# Changing a nanobody against an SCP2 domain-containing protein

The target is an SCP2 domain-containing protein from Candidatus Lokiarchaeota archaeon: MGILDEIKSKLDVYKKASLENEGLKEEFEDMAMLDMDFLGQIILSDANAKLWLKFKEGKIDYGEGEINNPTLTFTTNLATFKGIIFGEVEISSAHEAGDVAFDGEPEILMDFQAITSVINEFLLN

Starting nanobody, numbered sequentially along its chain: DVQLQASGGGSVQAGGSLRLSCVASQNIQLLSIMGWYRQVPGSQRERVALIKLRGDKPAGSVEGRFTISRDNAKNSIYLQMNNLKPEDSAVYYCRALSSRGYWGQGTQVTVSS

Predicted structure:
């Protein structure tokens, strides 16, 4: 679908930036040293689709399907998840509205938010 | 919105020390990380140190002369700067990061030879 393709395209940009953008690489190396790693499972109910998103050793990677032992799980819809990774929707607001459910330690969710915020700030500049 | 106020800058001779402070307008445990950045006129700002505001790992990699710390009760972070060199002269900015990034106004550090 169009929204799922937009999500994957943004995640490709995330991954590429984490490997090739020198300023972001330095920021991510420090975040890795702060133990901000996560392994996220994304369940997109309205698309009957699953994605995974990982931050490890200062690098972003992603893929389709299920991943073993996620540290953070989002159950949500295409529009909401797109808004989250584009930095247009705050996760806490979406959660209060019933648009996303998550499972995982609050610290890891905060780490996810900080990492996506930094990426989006670098891409806008 | 988070407002950040940095202070503690000033003039010091090479080899001296300064301690920077940054006070947030809200509970810093509602933020993910804070940090210090610096900028010399005409240059890009550069990262100096980061600190995680929750969890057991309080600080990231910092140059050996500089130590970042936090005091959650005072909603503050600090940068202890020792053995200062003229090259450390810059405006030092405090930053906070959650779902958005926030910047303070900055505090001037001037190191004389």
């Amino acid at each position: 679908m169009g929204i799922l393709d937009e999500i994957k395209s943004k995640l490709d940009v995330y991954k590429k930036a984490s490997l090739e953008n020198e300023g972001l690489k330095e920021e991510f190396e420090d975040m890795a040293m702060l133990d901000m790693d996560f392994l996220g499972q994304i369940i997109l109910s309205d698309a009957n689709a699953k994605l995974w998103l990982k931050f490890k050793e200062g690098k972003i990677d992603y893929g389709e399907g299920e991943i073993n032992n996620p540290t953070l799980t989002f159950t949500t819809n295409l529009a909401t998840f797109k808004g989250i990774i584009f930095g247009e929707v705050e996760i806490s607001s979406a959660h209060e509205a019933g648009d996303v459910a998550f499972d995982g330690e609050p610290e890891i969710l905060m780490d996810f938010q900080a990492i996506t915020s930094v990426i989006n700030e670098f891409l806008l500049n | 919105d988070v407002q950040l106020q940095a202070s503690g800058g000033g003039s010091v001779q090479a080899g001296g020390s300064l301690r920077l402070s940054c006070v947030a307008s809200q509970n810093i445990q509602l933020l993910s990380i804070m940090g210090w950045y610096r900028q010399v006129p005409g240059s890009q700002r550069e990262r100096v140190a980061l600190i995680k505001l929750r969890g057991d790992k309080p600080a990231g990699s910092v140059e050996g002369r500089f130590t970042i710390s936090r005091d959650n009760a005072k909603n503050s972070i600090y940068l202890q700067m020792n053995n200062l060199k003229p090259e450390d002269s810059a405006v030092y900015y405090c930053r906070a990061l959650s779902s958005r990034g926030y910047w303070g106004q900055g505090t001037q550090v001037t190191v004389s030879s």

All structures and binding outcomes here are computed predictions, not measurements.

1. Q29L/R54D on the binder: predicted binding is sharply down against the starting design. Originally, Q29 in CDR1 grazes target M110, and R54 in CDR2 rests against it. The variant has no reliable docked position. Aspartate may be repelled by the target's acidic E107 and D111, though Q29L could also contribute.

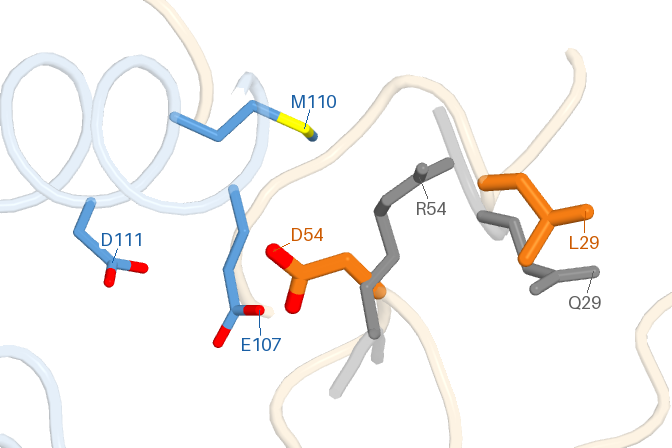
Q29L/R54D near target E107, M110 and D111, with old side chains gray, new ones orange and target residues blue. In every panel, a dashed line is a polar contact in that particular model; a bond that most other predictions lack is treated as absent in the text.

2. Against the running best, S32G/R95K is predicted to make a much poorer binder. S32 in CDR1 originally touches target M110, while R95 in CDR3 forms salt bridges with target E27 and E121. No convincing complex emerges. Lysine keeps the charge but lacks arginine's broad hydrogen-bonding head, and glycine may loosen CDR1.

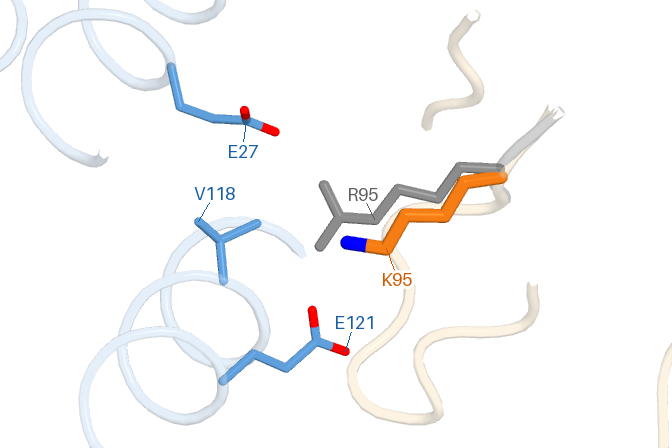
R95K, overlaid on the earlier pose, with target E27, V118 and E121.

3. With I51L/L97Y, the binder is expected to bind less readily. Position 51 in CDR2 makes no lasting target contact either way. In CDR3, tyrosine keeps leucine's contacts with target A114 and V118 and hydrogen-bonds to E27. However, binder G101 loses its backbone bond to target E121, so the ring may displace the loop.

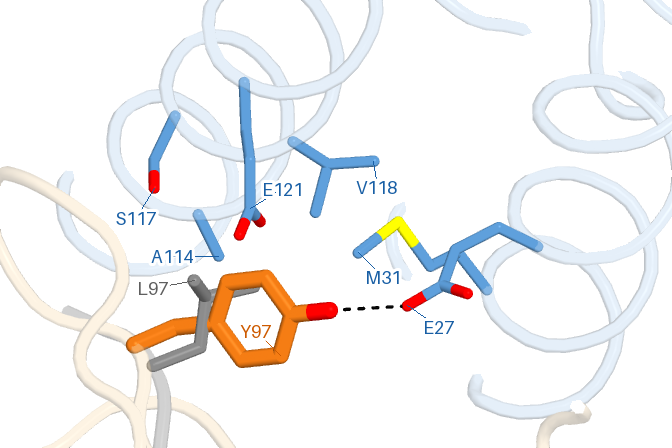
L97Y among target E27, M31, A114, V118 and E121.

4. G55F/R100S on the binder: predicted binding is down. F55 in CDR2 gains contact with target P106 and E107, but cannot complement the glutamate's charge. In CDR3, R100 skims target E90, S117 and E121, whereas serine skims only E121. Removing a positive charge near these acids may be costly.

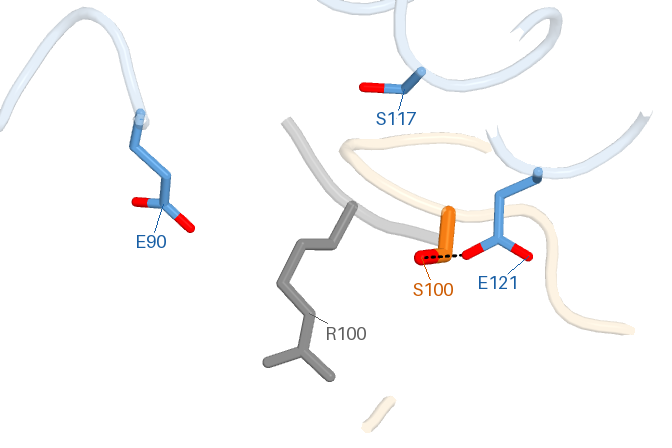
R100S near target E90, S117 and E121.

5. R54V/L97H is predicted to leave a poorer binder than the running best. V54 still touches target M110, and H97 still meets A114 and V118, although binder K57 loses target L34. The contacts explain little; a lost positive charge and a more polar residue against a hydrophobic patch are both plausible costs.

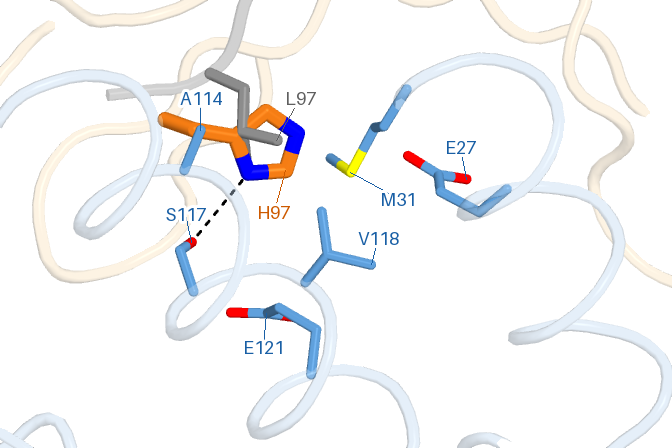
L97H near target M31, A114 and V118.

6. Carrying K52Y/R95N, the binder is expected to bind far less readily. K52 in CDR2 originally lies against target M36 and forms salt bridges with E107 and D111, while R95 pairs with target E27 and E121. Both replacements are neutral, and the variant cannot be placed with confidence. Losing these charge pairs is a likely cause.

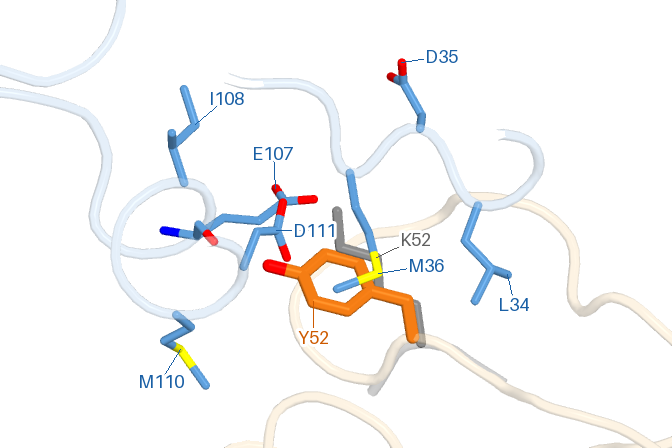
K52Y, overlaid on the earlier pose, with target M36, E107 and D111.

7. G55K/A59V on the binder: predicted binding is up, making this the running best. Both changes lie in CDR2. Where glycine only brushes target E107, lysine forms a salt bridge. Where alanine only brushes target L34, valine nestles against M33 and L34. Both suit their surroundings, apparently outweighing the loss of binder Y37's hydrogen bond to E27 and R95's bridge to E121.

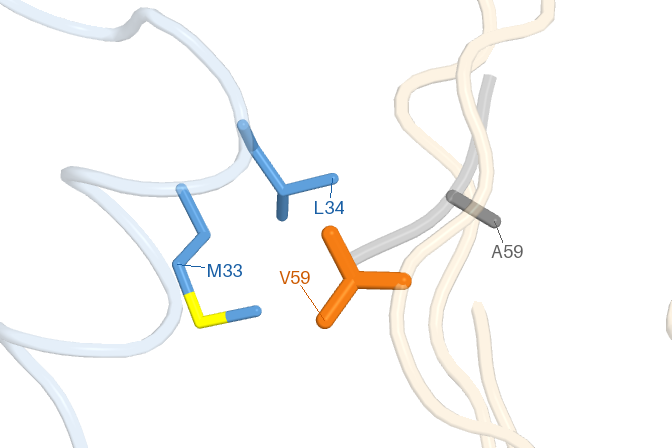
A59V beside target M33 and L34.

8. Against the new running best, K52R/S98T is predicted to give a poorer binder. R52 keeps the salt bridge to target D111 but loses E107. In CDR3, the backbone hydrogen bond between S98 and target A114 disappears with threonine. These conservative changes may each disturb a close fit.

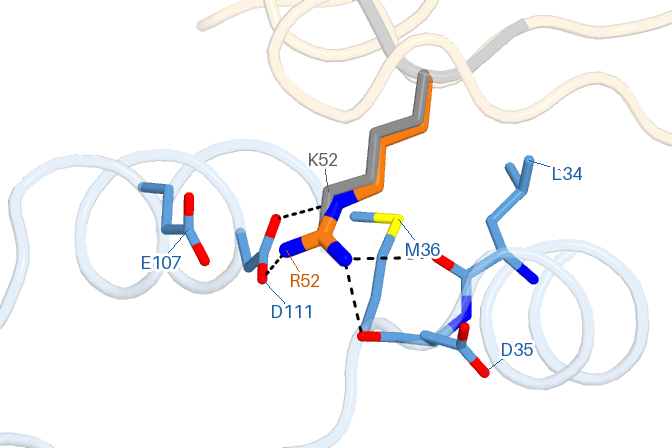
K52R with target L34, D35, M36, E107 and D111.

9. With L97F/S99T in CDR3, the binder is expected to bind far less readily. F97 retains target A114 and V118, while position 99 shifts from target Q113 to E90. Binder Y37 and R95 even regain their lost bonds, so the contacts do not explain the drop. A ring at 97 may fit less well than leucine.

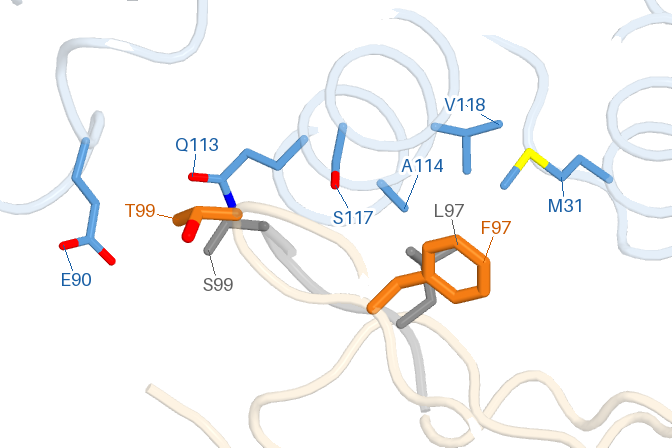
L97F/S99T with target E90, Q113, A114 and V118.

10. L31F/G101S on the binder: predicted binding is up, and both changes are carried forward. Position 31 in CDR1 only grazes target M110 with either residue. S101 in CDR3 keeps the backbone bond to target E121 and adds another through its hydroxyl, a good partner for a carboxylate. Binder S32 also gains a hydrogen bond to target D111, though K55 loses its salt bridge.

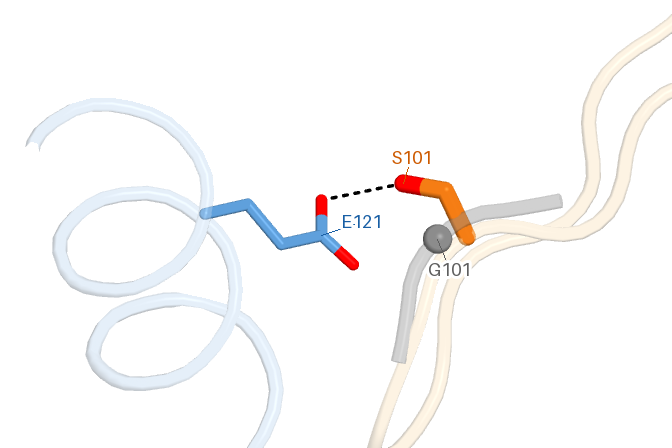
G101S beside target E121.

11. Against the running best, S32R/L50F is predicted to leave a much poorer binder. R32 replaces serine's hydrogen bond with salt bridges to target E107 and D111. F50 in CDR2 touches target D30 and L34, as leucine does. Yet binder S98 loses its backbone bond to target A114, suggesting that the added bulk disturbs the fit despite the attractive charge.

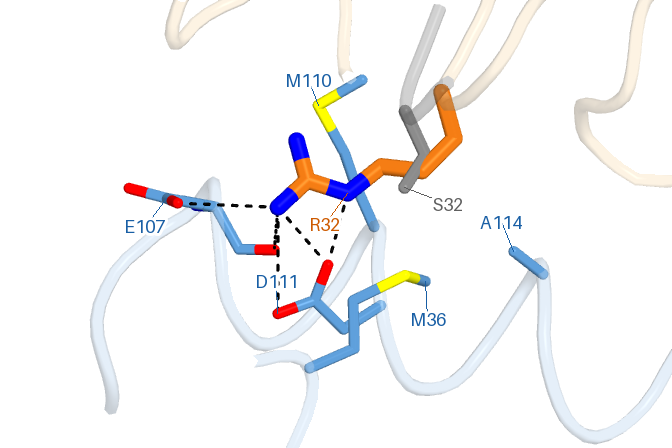
S32R among target E107, M110, D111 and A114.

12. Given I33L/D56T, the binder is expected to bind far less readily. L33 in CDR1 keeps isoleucine's contact with target M36 and adds M31. Position 56 in CDR2 has no stable target contact either way, but its neighbors suffer: K55 loses target E107, and K57 loses its bonds to M33 and D35. D56 may help shape the loop, though I33L could be responsible.

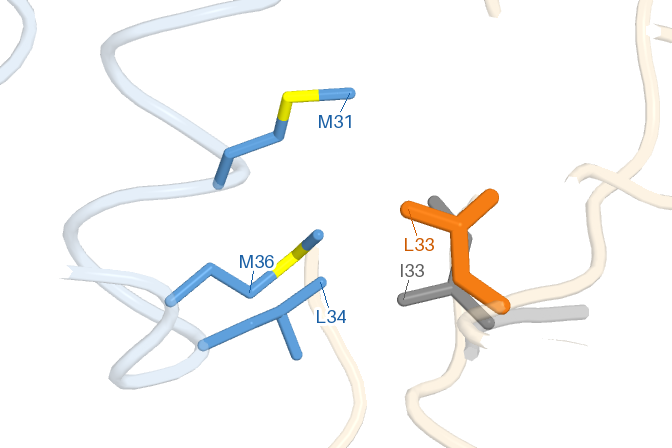
I33L with target M31, L34 and M36.

13. F31L/S99G on the binder: predicted binding is down. Position 31 still grazes target M110, while glycine at 99 gives up serine's light contacts with target E90 and Q113. Binder K55 regains its salt bridge, but S32 and S98 lose their bonds to target D111 and A114. Glycine may make CDR3 too flexible, or F31 may support the interface indirectly.

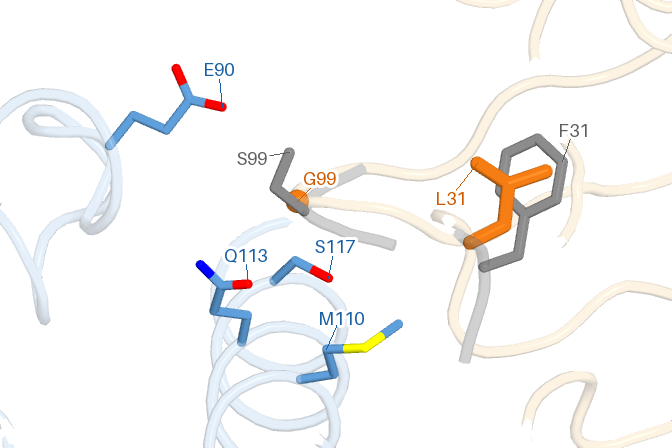
F31L/S99G near target E90, M110, Q113 and S117.

14. S32A/K52H is predicted to make a better binder and becomes the running best. A32 gives up the hydrogen bond to target D111. H52 keeps contact with target L34 and M36 and replaces lysine's salt bridges with a hydrogen bond to D111. Binder K55 now bridges to both E107 and D111, suggesting that the compact histidine lets it take over the charge pairing.

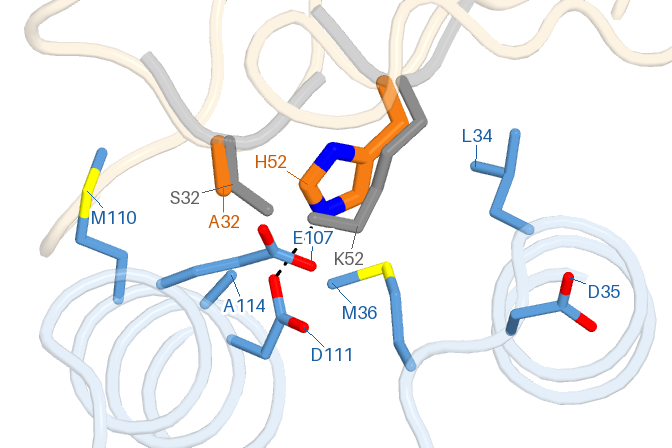
S32A/K52H with target L34, M36, E107, M110 and D111.

15. With L50Y/R95I, the binder is expected to bind far less readily. In the running best, L50 rests against target D30 and L34, and R95 pairs with E27. The variant has no dependable binding geometry. Isoleucine cannot form that salt bridge, and tyrosine may crowd the space leucine fills.

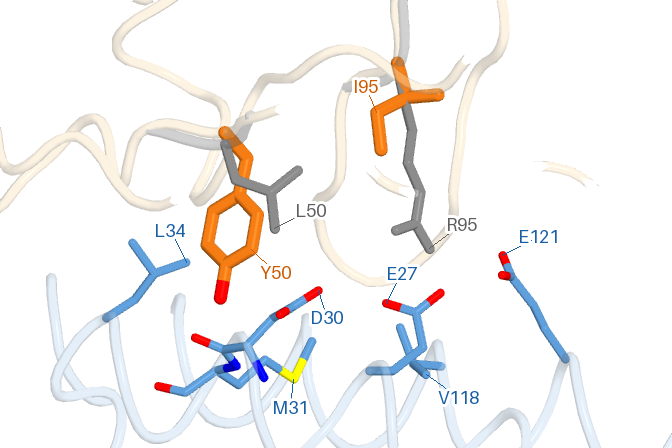
L50Y/R95I, overlaid on the earlier pose, with target E27, D30 and L34.

16. K57H/L97Y on the binder: predicted binding is sharply down. In CDR2, histidine keeps target L34 but trades lysine's salt bridge to D35 for a hydrogen bond and loses the bond to M33's backbone. Y97 reaches target E27 and M31 and keeps V118, but leaves A114. Weaker charge pairing and an awkward ring could both contribute.

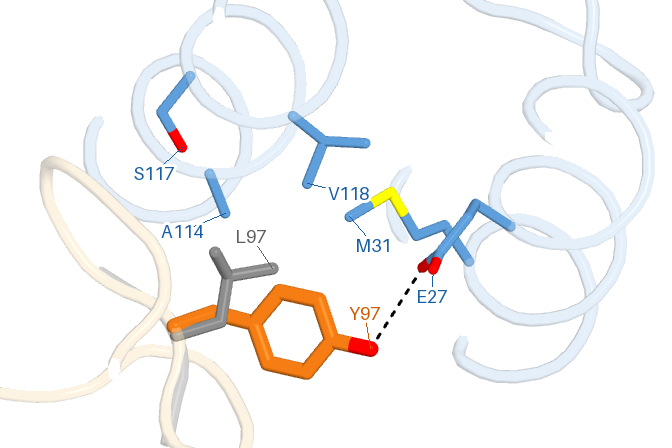
L97Y with target E27, M31, A114 and V118.

The best design overall is variant 14, carrying L31F/S32A/K52H/G55K/A59V/G101S. It has a confidently modelled interface and is predicted to bind far better than the start.

Final nanobody: DVQLQASGGGSVQAGGSLRLSCVASQNIQLFAIMGWYRQVPGSQRERVALIHLRKDKPVGSVEGRFTISRDNAKNSIYLQMNNLKPEDSAVYYCRALSSRSYWGQGTQVTVSS

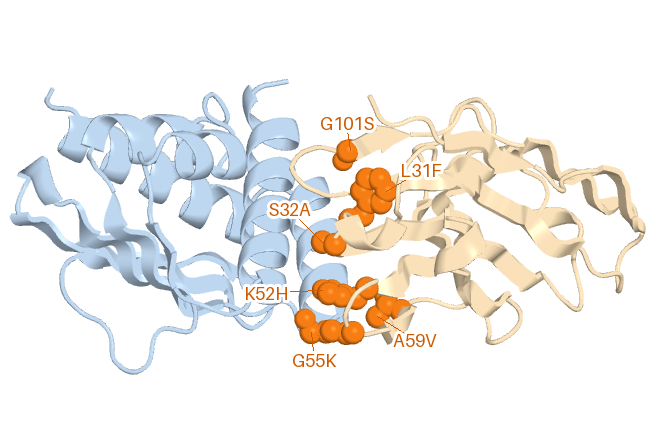
The final complex, with the target pale blue, the binder pale orange and changed side chains as orange spheres.

The predictions favor a binder that meets this target's acids with well-placed positive charges: framework R47 at target D30, K55 at E107 and D111, K57 at D35, and R95 at E27. They also favor moderately sized hydrophobic side chains, with binder I33, L50 and V59 covering target M31, M33, L34 and M36, and L97 against A114 and V118. Binder R54 rests on target E107 and M110, while compact hydrogen bonders complete the interface: H52 to target D111, S101 to E121, and S98's backbone to A114.

The predictions discourage replacing binder R95 or R54, putting rings at 50 or 97, and adding bulk at 32. Extra contacts alone do not ensure better predicted binding. Because every variant pairs two changes, each of these preferences remains an inference.